The nanobody covered a mostly helical surface, with an adjoining strand, on a RelE/ParE family toxin (possibly one domain of it) from a Planctomycetota type II toxin-antitoxin system. This surface mixed nonpolar side chains with charges of both signs.

Target sequence: MRFHVRTLSRADRDVHGILSYIAEHSKEGATAWARAYDNALARLEKSADSFPFAIENEYVDFEVREILFKTRRGLVYRALFTIRETTVYVLHVRGPGQNLLDENELRRPK

Starting nanobody: QVQLVESGGGSVQAGGSLRLSCAASGNTDNILGMGWFRQAPGKEREGVAALIPILGHTYYADSVKGRFTVSLDNAKNTVYLQMNSLKPEDTALYYCAAGGLMRLFAFDDPEDWKYWGQGTQVTVSA

Structure prediction before any mutation:
Amino acid sequence: MRFHVRTLSRADRDVHGILSYIAEHSKEGATAWARAYDNALARLEKSADSFPFAIENEYVDFEVREILFKTRRGLVYRALFTIRETTVYVLHVRGPGQNLLDENELRRPK
Amino acid sequence: QVQLVESGGGSVQAGGSLRLSCAASGNTDNILGMGWFRQAPGKEREGVAALIPILGHTYYADSVKGRFTVSLDNAKNTVYLQMNSLKPEDTALYYCAAGGLMRLFAFDDPEDWKYWGQGTQVTVSA
Repeated sequence: MRFHVRTLSRADRDVHGILSYIAEHSKEGATAWARAYDNALARLEKSADSFPFAIENEYVDFEVREILFKTRRGLVYRALFTIRETTVYVLHVRGPGQNLLDENELRRPK
Repeated sequence: QVQLVESGGGSVQAGGSLRLSCAASGNTDNILGMGWFRQAPGKEREGVAALIPILGHTYYADSVKGRFTVSLDNAKNTVYLQMNSLKPEDTALYYCAAGGLMRLFAFDDPEDWKYWGQGTQVTVSA
């Protein structure tokens, strides 16, 4: 089953912050990260429903899944998403060491 | 909450040049990319050029490579499209677009762009 992937405003801000931070130190690193993120979104387009539930599911009243991705030499990042019908909504992108989200931070997409 | 205002369109003869401008205003703090699309009569809207400022990356449609240059004034949130060596087939309504590029390296899908200007006409006569 194919999905249409949408990134929500919070996920876009997360990505902007991550890219800005990495690019201050390495444009090559930021580019590699952006490619890893783009590849993760392409994997969601193909098979979002095959990815595991995020542990945050225990704290919210809707289904939240996660996809892990990294660059070859980088740290692991998580994108949190939900599926509604054939659309994937990317809710947040989190770096290593960031706390779990709760129901005040995770919002069901409109 | 982002407004885009294009300017610089007009009529030129083949071989001429035009420079389009697009100023972004409003809540611009999560815009990753800005770019240009065009639509000729009877055709679908197509991507022309785009950039992702954080990465320093630019993208061009094959039909405009070497002739068009996209650039950004970061201080003004304004993207420019310098169009040189214009051809009659470049005649179109040119749209500025901005927003979250869902696929950061596939700039040419209009559905991936959140904000659009009203368009500015470019007419290139033989």

Both chains are numbered sequentially, without an antibody numbering scheme. All structures and effects on binding were computed, and none was measured.

At the start, the binder's CDR1 and CDR2 lay along target R13, H16, L19, A30 and T31. CDR3 met target A34, R35 and D38 and formed salt bridges with D12 and E45. Each candidate was made from the best design so far, called the parent, and compared with it. All mutations were in the binder.

## Candidate 1: M102→I

M102→I in CDR3 left predicted affinity about the same. Methionine had only grazed target D38 and L41, and the branched isoleucine was similarly loose against V5, R6, T7 and L41. Binder N30 gained packing on target D12, but the mutation was not kept.

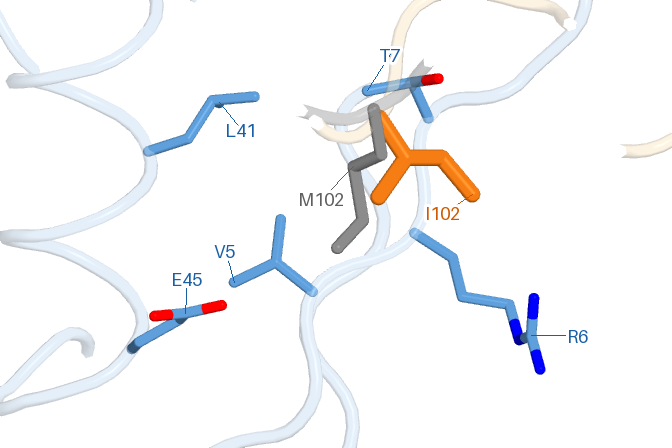
M102→I near target V5, R6, T7, L41 and E45, with the old side chain gray, the new one orange and target residues blue. Here and below, any dashes link polar atoms that lie close in one sampled model; the text counts only contacts that most of the models share.

## Candidate 2: G56→E, H57→Y, G100→P

With G56→E and H57→Y in CDR2 and G100→P in CDR3, computed binding went up, and this became the parent. E56 packed on target K27 and P100 on D12, where the glycines had hardly touched. Y57 gave up histidine's hydrogen bond and packing with T31 and only brushed R35. Binder F105 gained a backbone hydrogen bond to target D38, while I54 lost its packing on H16 and K114 its salt bridge with D12.

An acid beside a lysine and a loop-stiffening proline were both plausible benefits, but no mutation could be credited alone.

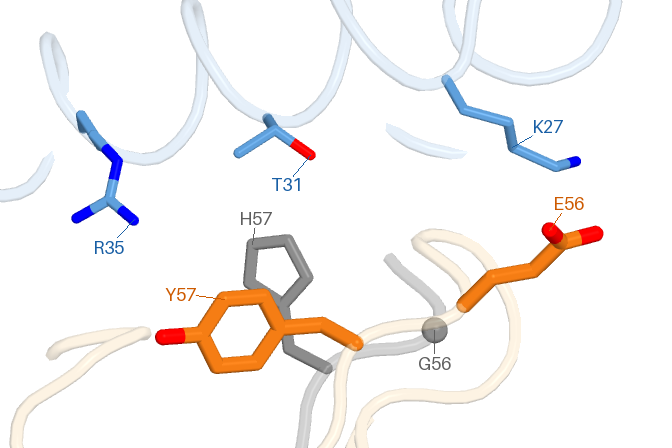
H57→Y and G56→E with target K27, T31 and R35.

## Candidate 3: L32→I

The CDR1 mutation L32→I was predicted to be harmless, though no improvement, and was set aside. Leucine had packed on target H16 and L19, whereas isoleucine kept only H16, suggesting some tolerance of shape here.

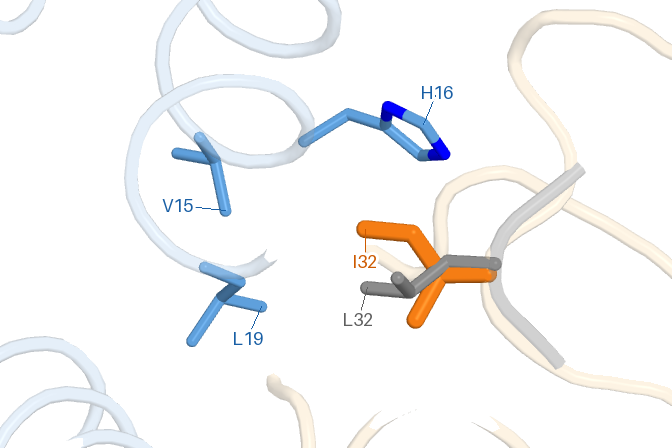
L32→I beside target V15, H16 and L19.

## Candidate 4: L55→Y

Predicted affinity was lower with L55→Y in CDR2, so leucine stayed. Tyrosine retained the packing on target A30 and added L19 and K27. Binder L104 and F105 gained packing on target Y37 and T31, respectively, while N30 lost R13. The wider contact did not explain the decline, though the bulky ring may have shifted the binder's fit.

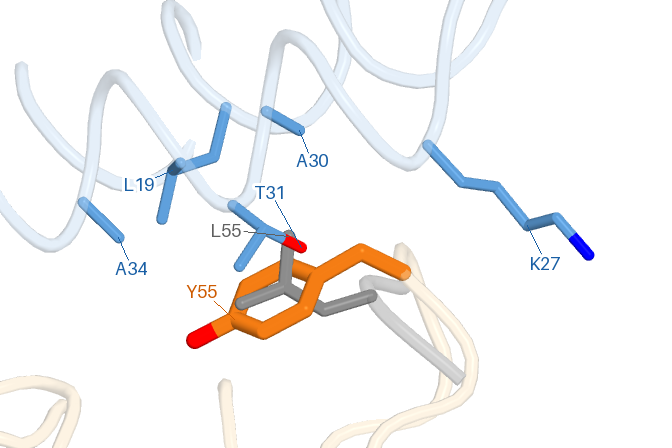
L55→Y among target L19, K27, A30, T31 and A34.

## Candidate 5: F105→P

F105→P in CDR3 had a strongly negative predicted effect and was rejected. Phenylalanine had packed on target A34 and R35 and made a backbone hydrogen bond to D38. Proline, which lacks both an aromatic ring and a backbone NH, held no steady contact. A new salt bridge from binder R103 to target D38 evidently did not compensate.

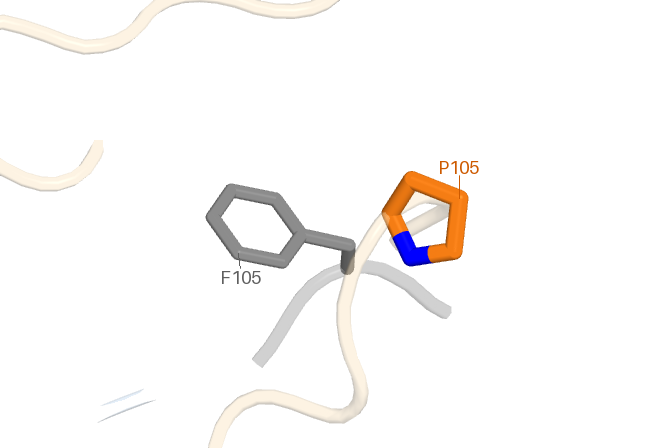
F105→P, with the old binder laid onto the new pose and no target residue close enough to draw.

## Candidate 6: M102→Y

The M102→Y candidate was inferior by the score and was dropped. In this parent, methionine packed on target R6 and T7. Tyrosine instead packed on V5 and L41 and hydrogen-bonded to E45, but binder F105 lost its backbone bond to target D38. Accommodating the ring may have disturbed the rest of CDR3.

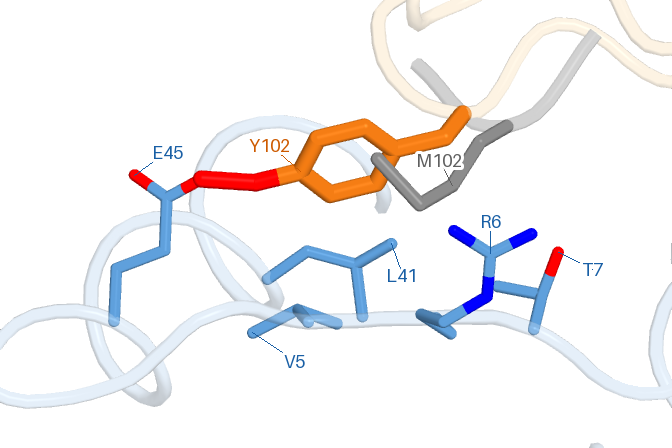
M102→Y with target V5, R6, T7, L41 and E45.

## Candidate 7: F105→K

Computed binding went down sharply with F105→K, and the parent was retained. Lysine lost phenylalanine's packing and backbone bond, barely reaching target D38 and A42. Binder E56 gained a salt bridge with target K27, and L101 packed on V15 and Y37, while L32 left L19. A flexible, charged chain seemed a poor substitute for the ring.

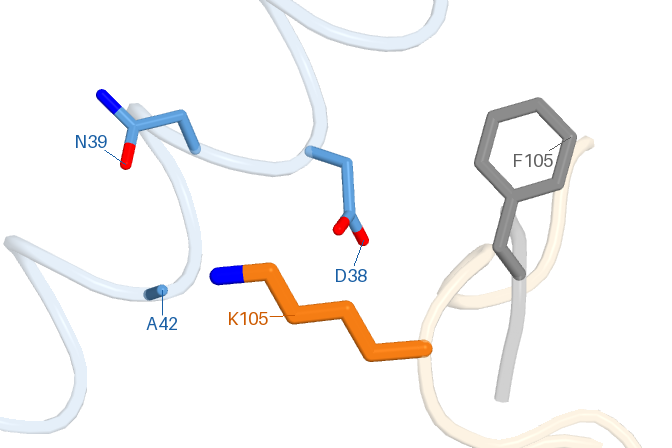
F105→K near target D38, N39 and A42, with the old binder laid onto the new pose.

## Candidate 8: E111→Y

For E111→Y in CDR3, the predicted effect was neutral. Glutamate had skimmed target H4, and tyrosine formed a hydrogen bond to R6. Such a bond may gain little when it competes with water. The mutation was not carried forward.

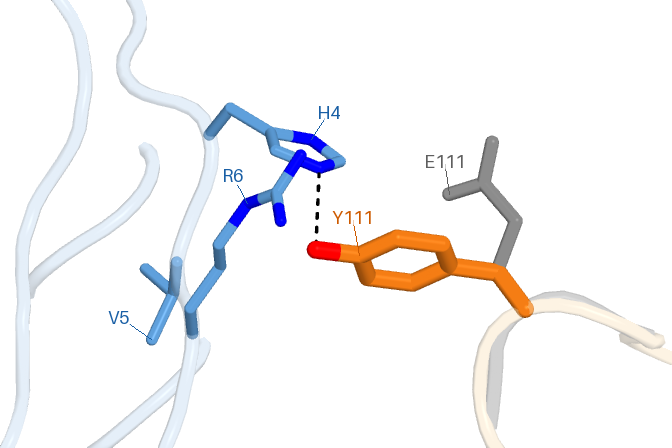
E111→Y beside target H4, V5 and R6.

## Candidate 9: E56→D

E56→D made no clear difference to computed binding, and glutamate remained. Both acids packed on target K27, so the shorter side chain apparently still reached far enough.

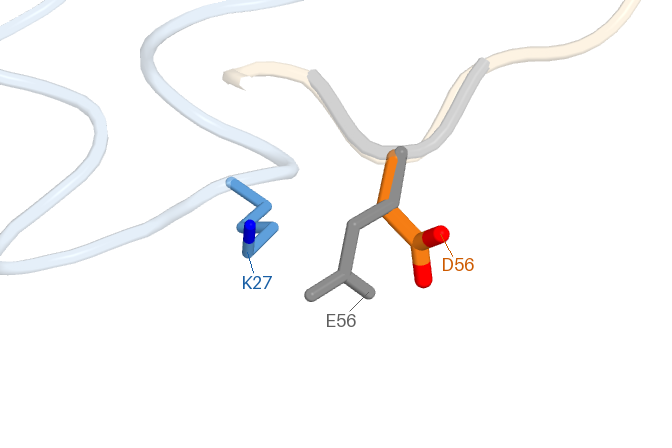
E56→D next to target K27.

## Candidate 10: L32→E, L55→F, L101→E

Together, L32→E, L55→F and L101→E, one in each CDR, were predicted to be very harmful and were discarded. In the parent, L32 packed on target H16 and L19, L55 packed on A30, and L101 had no steady contact. The candidate could not be placed reliably on the target, so its contacts were unknown. Replacing greasy side chains with charges may have been costly, but the three effects could not be separated.

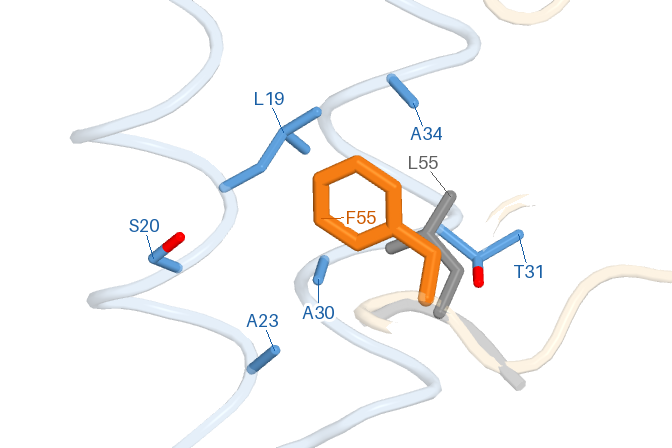
L55→F, with the variant laid onto the earlier design's pose, near target L19, S20, A23, A30, T31 and A34.

## Candidate 11: F105→W

F105→W lowered predicted affinity and was not adopted. Tryptophan packed on target T31, R35 and D38 but lost the A34 contact and the backbone bond, while binder E56 and R103 gained salt bridges with target K27 and D38. The decline was smaller than with proline or lysine, suggesting that a larger aromatic ring could partly fill phenylalanine's role.

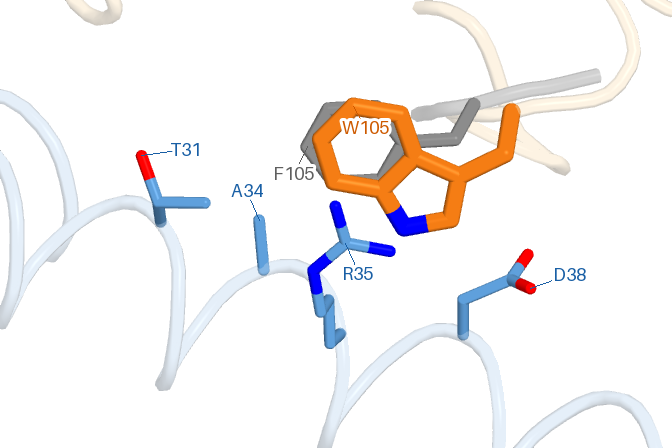
F105→W against target T31, A34, R35 and D38.

## Candidate 12: F105→R

By the score, F105→R was far inferior, and phenylalanine stayed. Arginine packed on target D38 and A42 and formed a salt bridge with D38, abandoning A34, R35 and the backbone bond. Binder L104 picked up target R35, and L32 lost L19. Even a paired charge apparently could not replace phenylalanine's fit.

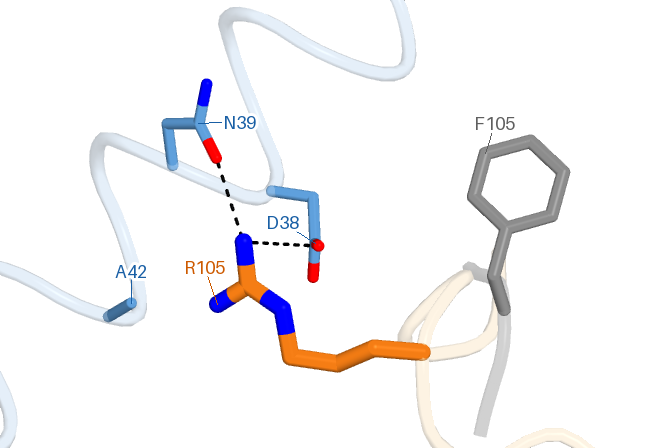
F105→R near target D38, N39 and A42, with the old binder laid onto the new pose.

## Candidate 13: D29→S

Predicted affinity held about level with D29→S in CDR1, which was not kept. Aspartate and serine both only grazed target H16, so the charge probably contributed little.

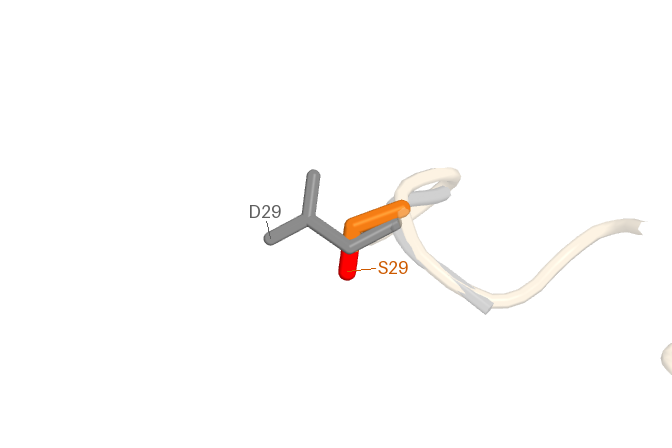
D29→S, with no target residue close enough to draw.

## Candidate 14: M102→I

M102→I, now on the parent carrying E56, Y57 and P100, had a positive predicted effect and was carried forward. Isoleucine kept methionine's packing on target R6 but lost T7. Binder L104 gained packing on target V15 and Y37, and K114 hydrogen-bonded to the backbone of T7. The benefit may therefore have come from settling the loop. Since this mutation was neutral in the starting design, its value appeared to depend on its surroundings.

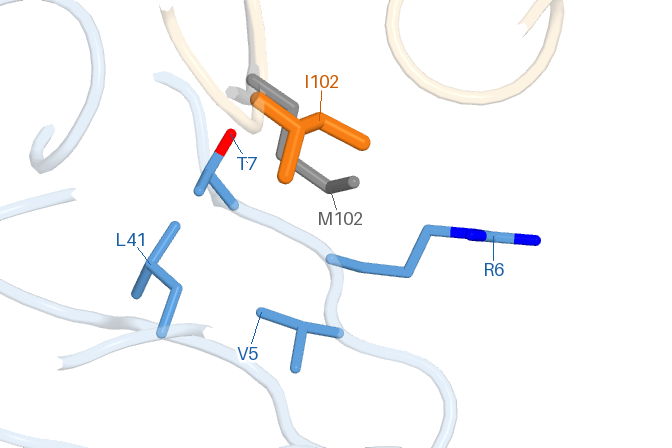
M102→I with target V5, R6, T7 and L41.

## Candidate 15: L104→I

With L104→I in CDR3, predicted affinity was higher, giving a new parent. Isoleucine preserved leucine's packing on target A34 and Y37 and its backbone bond to D38, but lost V15. These contacts did not explain the gain, although branching close to the backbone may have steadied the loop.

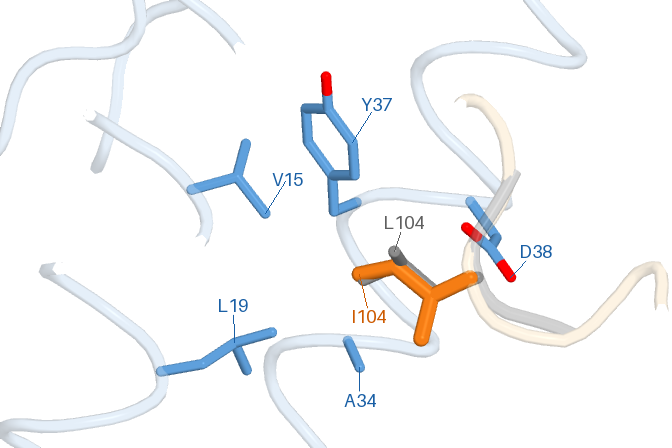
L104→I among target V15, L19, A34, Y37 and D38.

## Candidate 16: D29→G

D29→G was predicted to be harmless but unhelpful, and was left out. Glycine, like aspartate, made only glancing contact with target H16, so the side chain seemed dispensable.

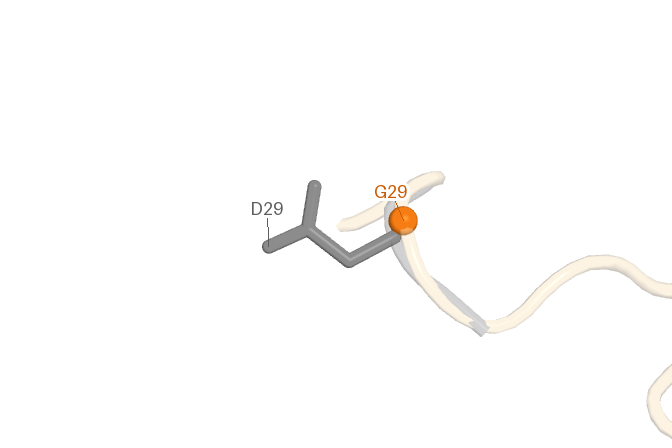
D29→G, with no target residue near enough to draw.

## Candidate 17: I104→V

Computed binding was essentially unchanged by I104→V, and isoleucine was retained. The smaller valine lost target Y37 but kept A34 and the backbone bond to D38, while binder R103 gained packing on D38. Valine also branches close to the backbone, which may explain why it served about as well.

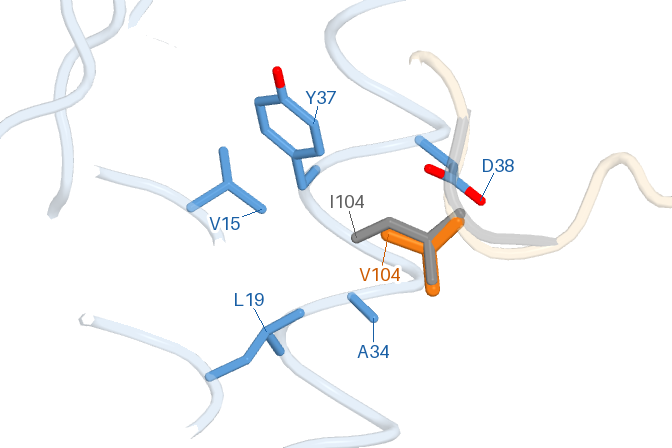
I104→V among target V15, L19, A34, Y37 and D38.

## Candidate 18: D29→S

On the parent containing I102 and I104, D29→S had no appreciable predicted effect and was not kept. Either residue merely brushed target H16, again suggesting a peripheral position.

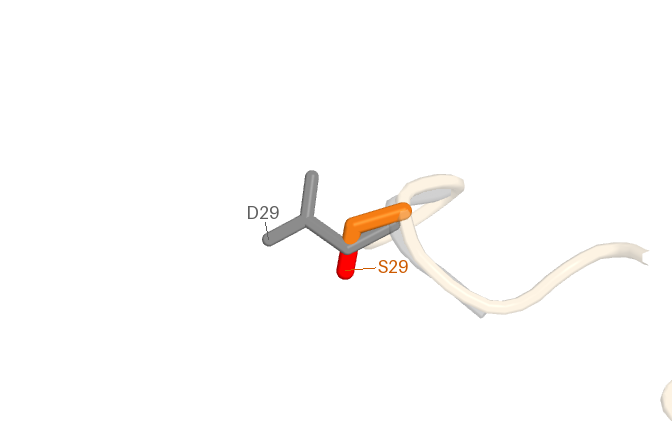
D29→S, with no target residue within drawing distance.

## The final design

Candidate 15 was the best overall, combining G56→E, H57→Y, G100→P, M102→I and L104→I. Its predicted affinity was far higher than the starting design's, and its interface was modelled with confidence.

Final nanobody: QVQLVESGGGSVQAGGSLRLSCAASGNTDNILGMGWFRQAPGKEREGVAALIPILEYTYYADSVKGRFTVSLDNAKNTVYLQMNSLKPEDTALYYCAAGPLIRIFAFDDPEDWKYWGQGTQVTVSA

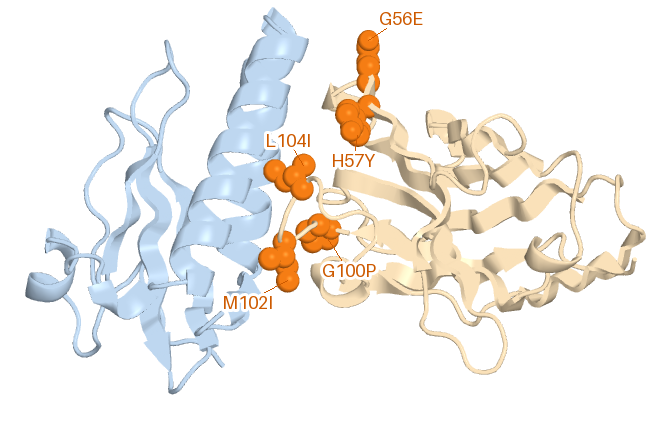
The final complex, with the target pale blue, the binder pale orange and side chains that differ from the start as orange spheres.

The predictions favored a CDR3 seated on target A34, R35, Y37 and D38. This called for phenylalanine at binder 105 and isoleucine or valine at 104, with backbone hydrogen bonds to D38. Isoleucine was preferred at binder 102 once the earlier mutations were present.

Nonpolar binder residues L32, I54 and L55 covered target H16, L19 and A30, while N30 rested on R13 and P100 on D12. The final model also paired binder E56 with target K27, R103 with E45 and K114 with D12. Either acid served at binder 56, and 29 and 111 tolerated the changes tried.

The predictions argued against every tested replacement of binder F105, especially proline or a positive charge, against tyrosine at 55 or 102, and against combining acids at 32 and 101 with phenylalanine at 55. They favored preserving the snug CDR3 fit over adding bulk or extra salt bridges.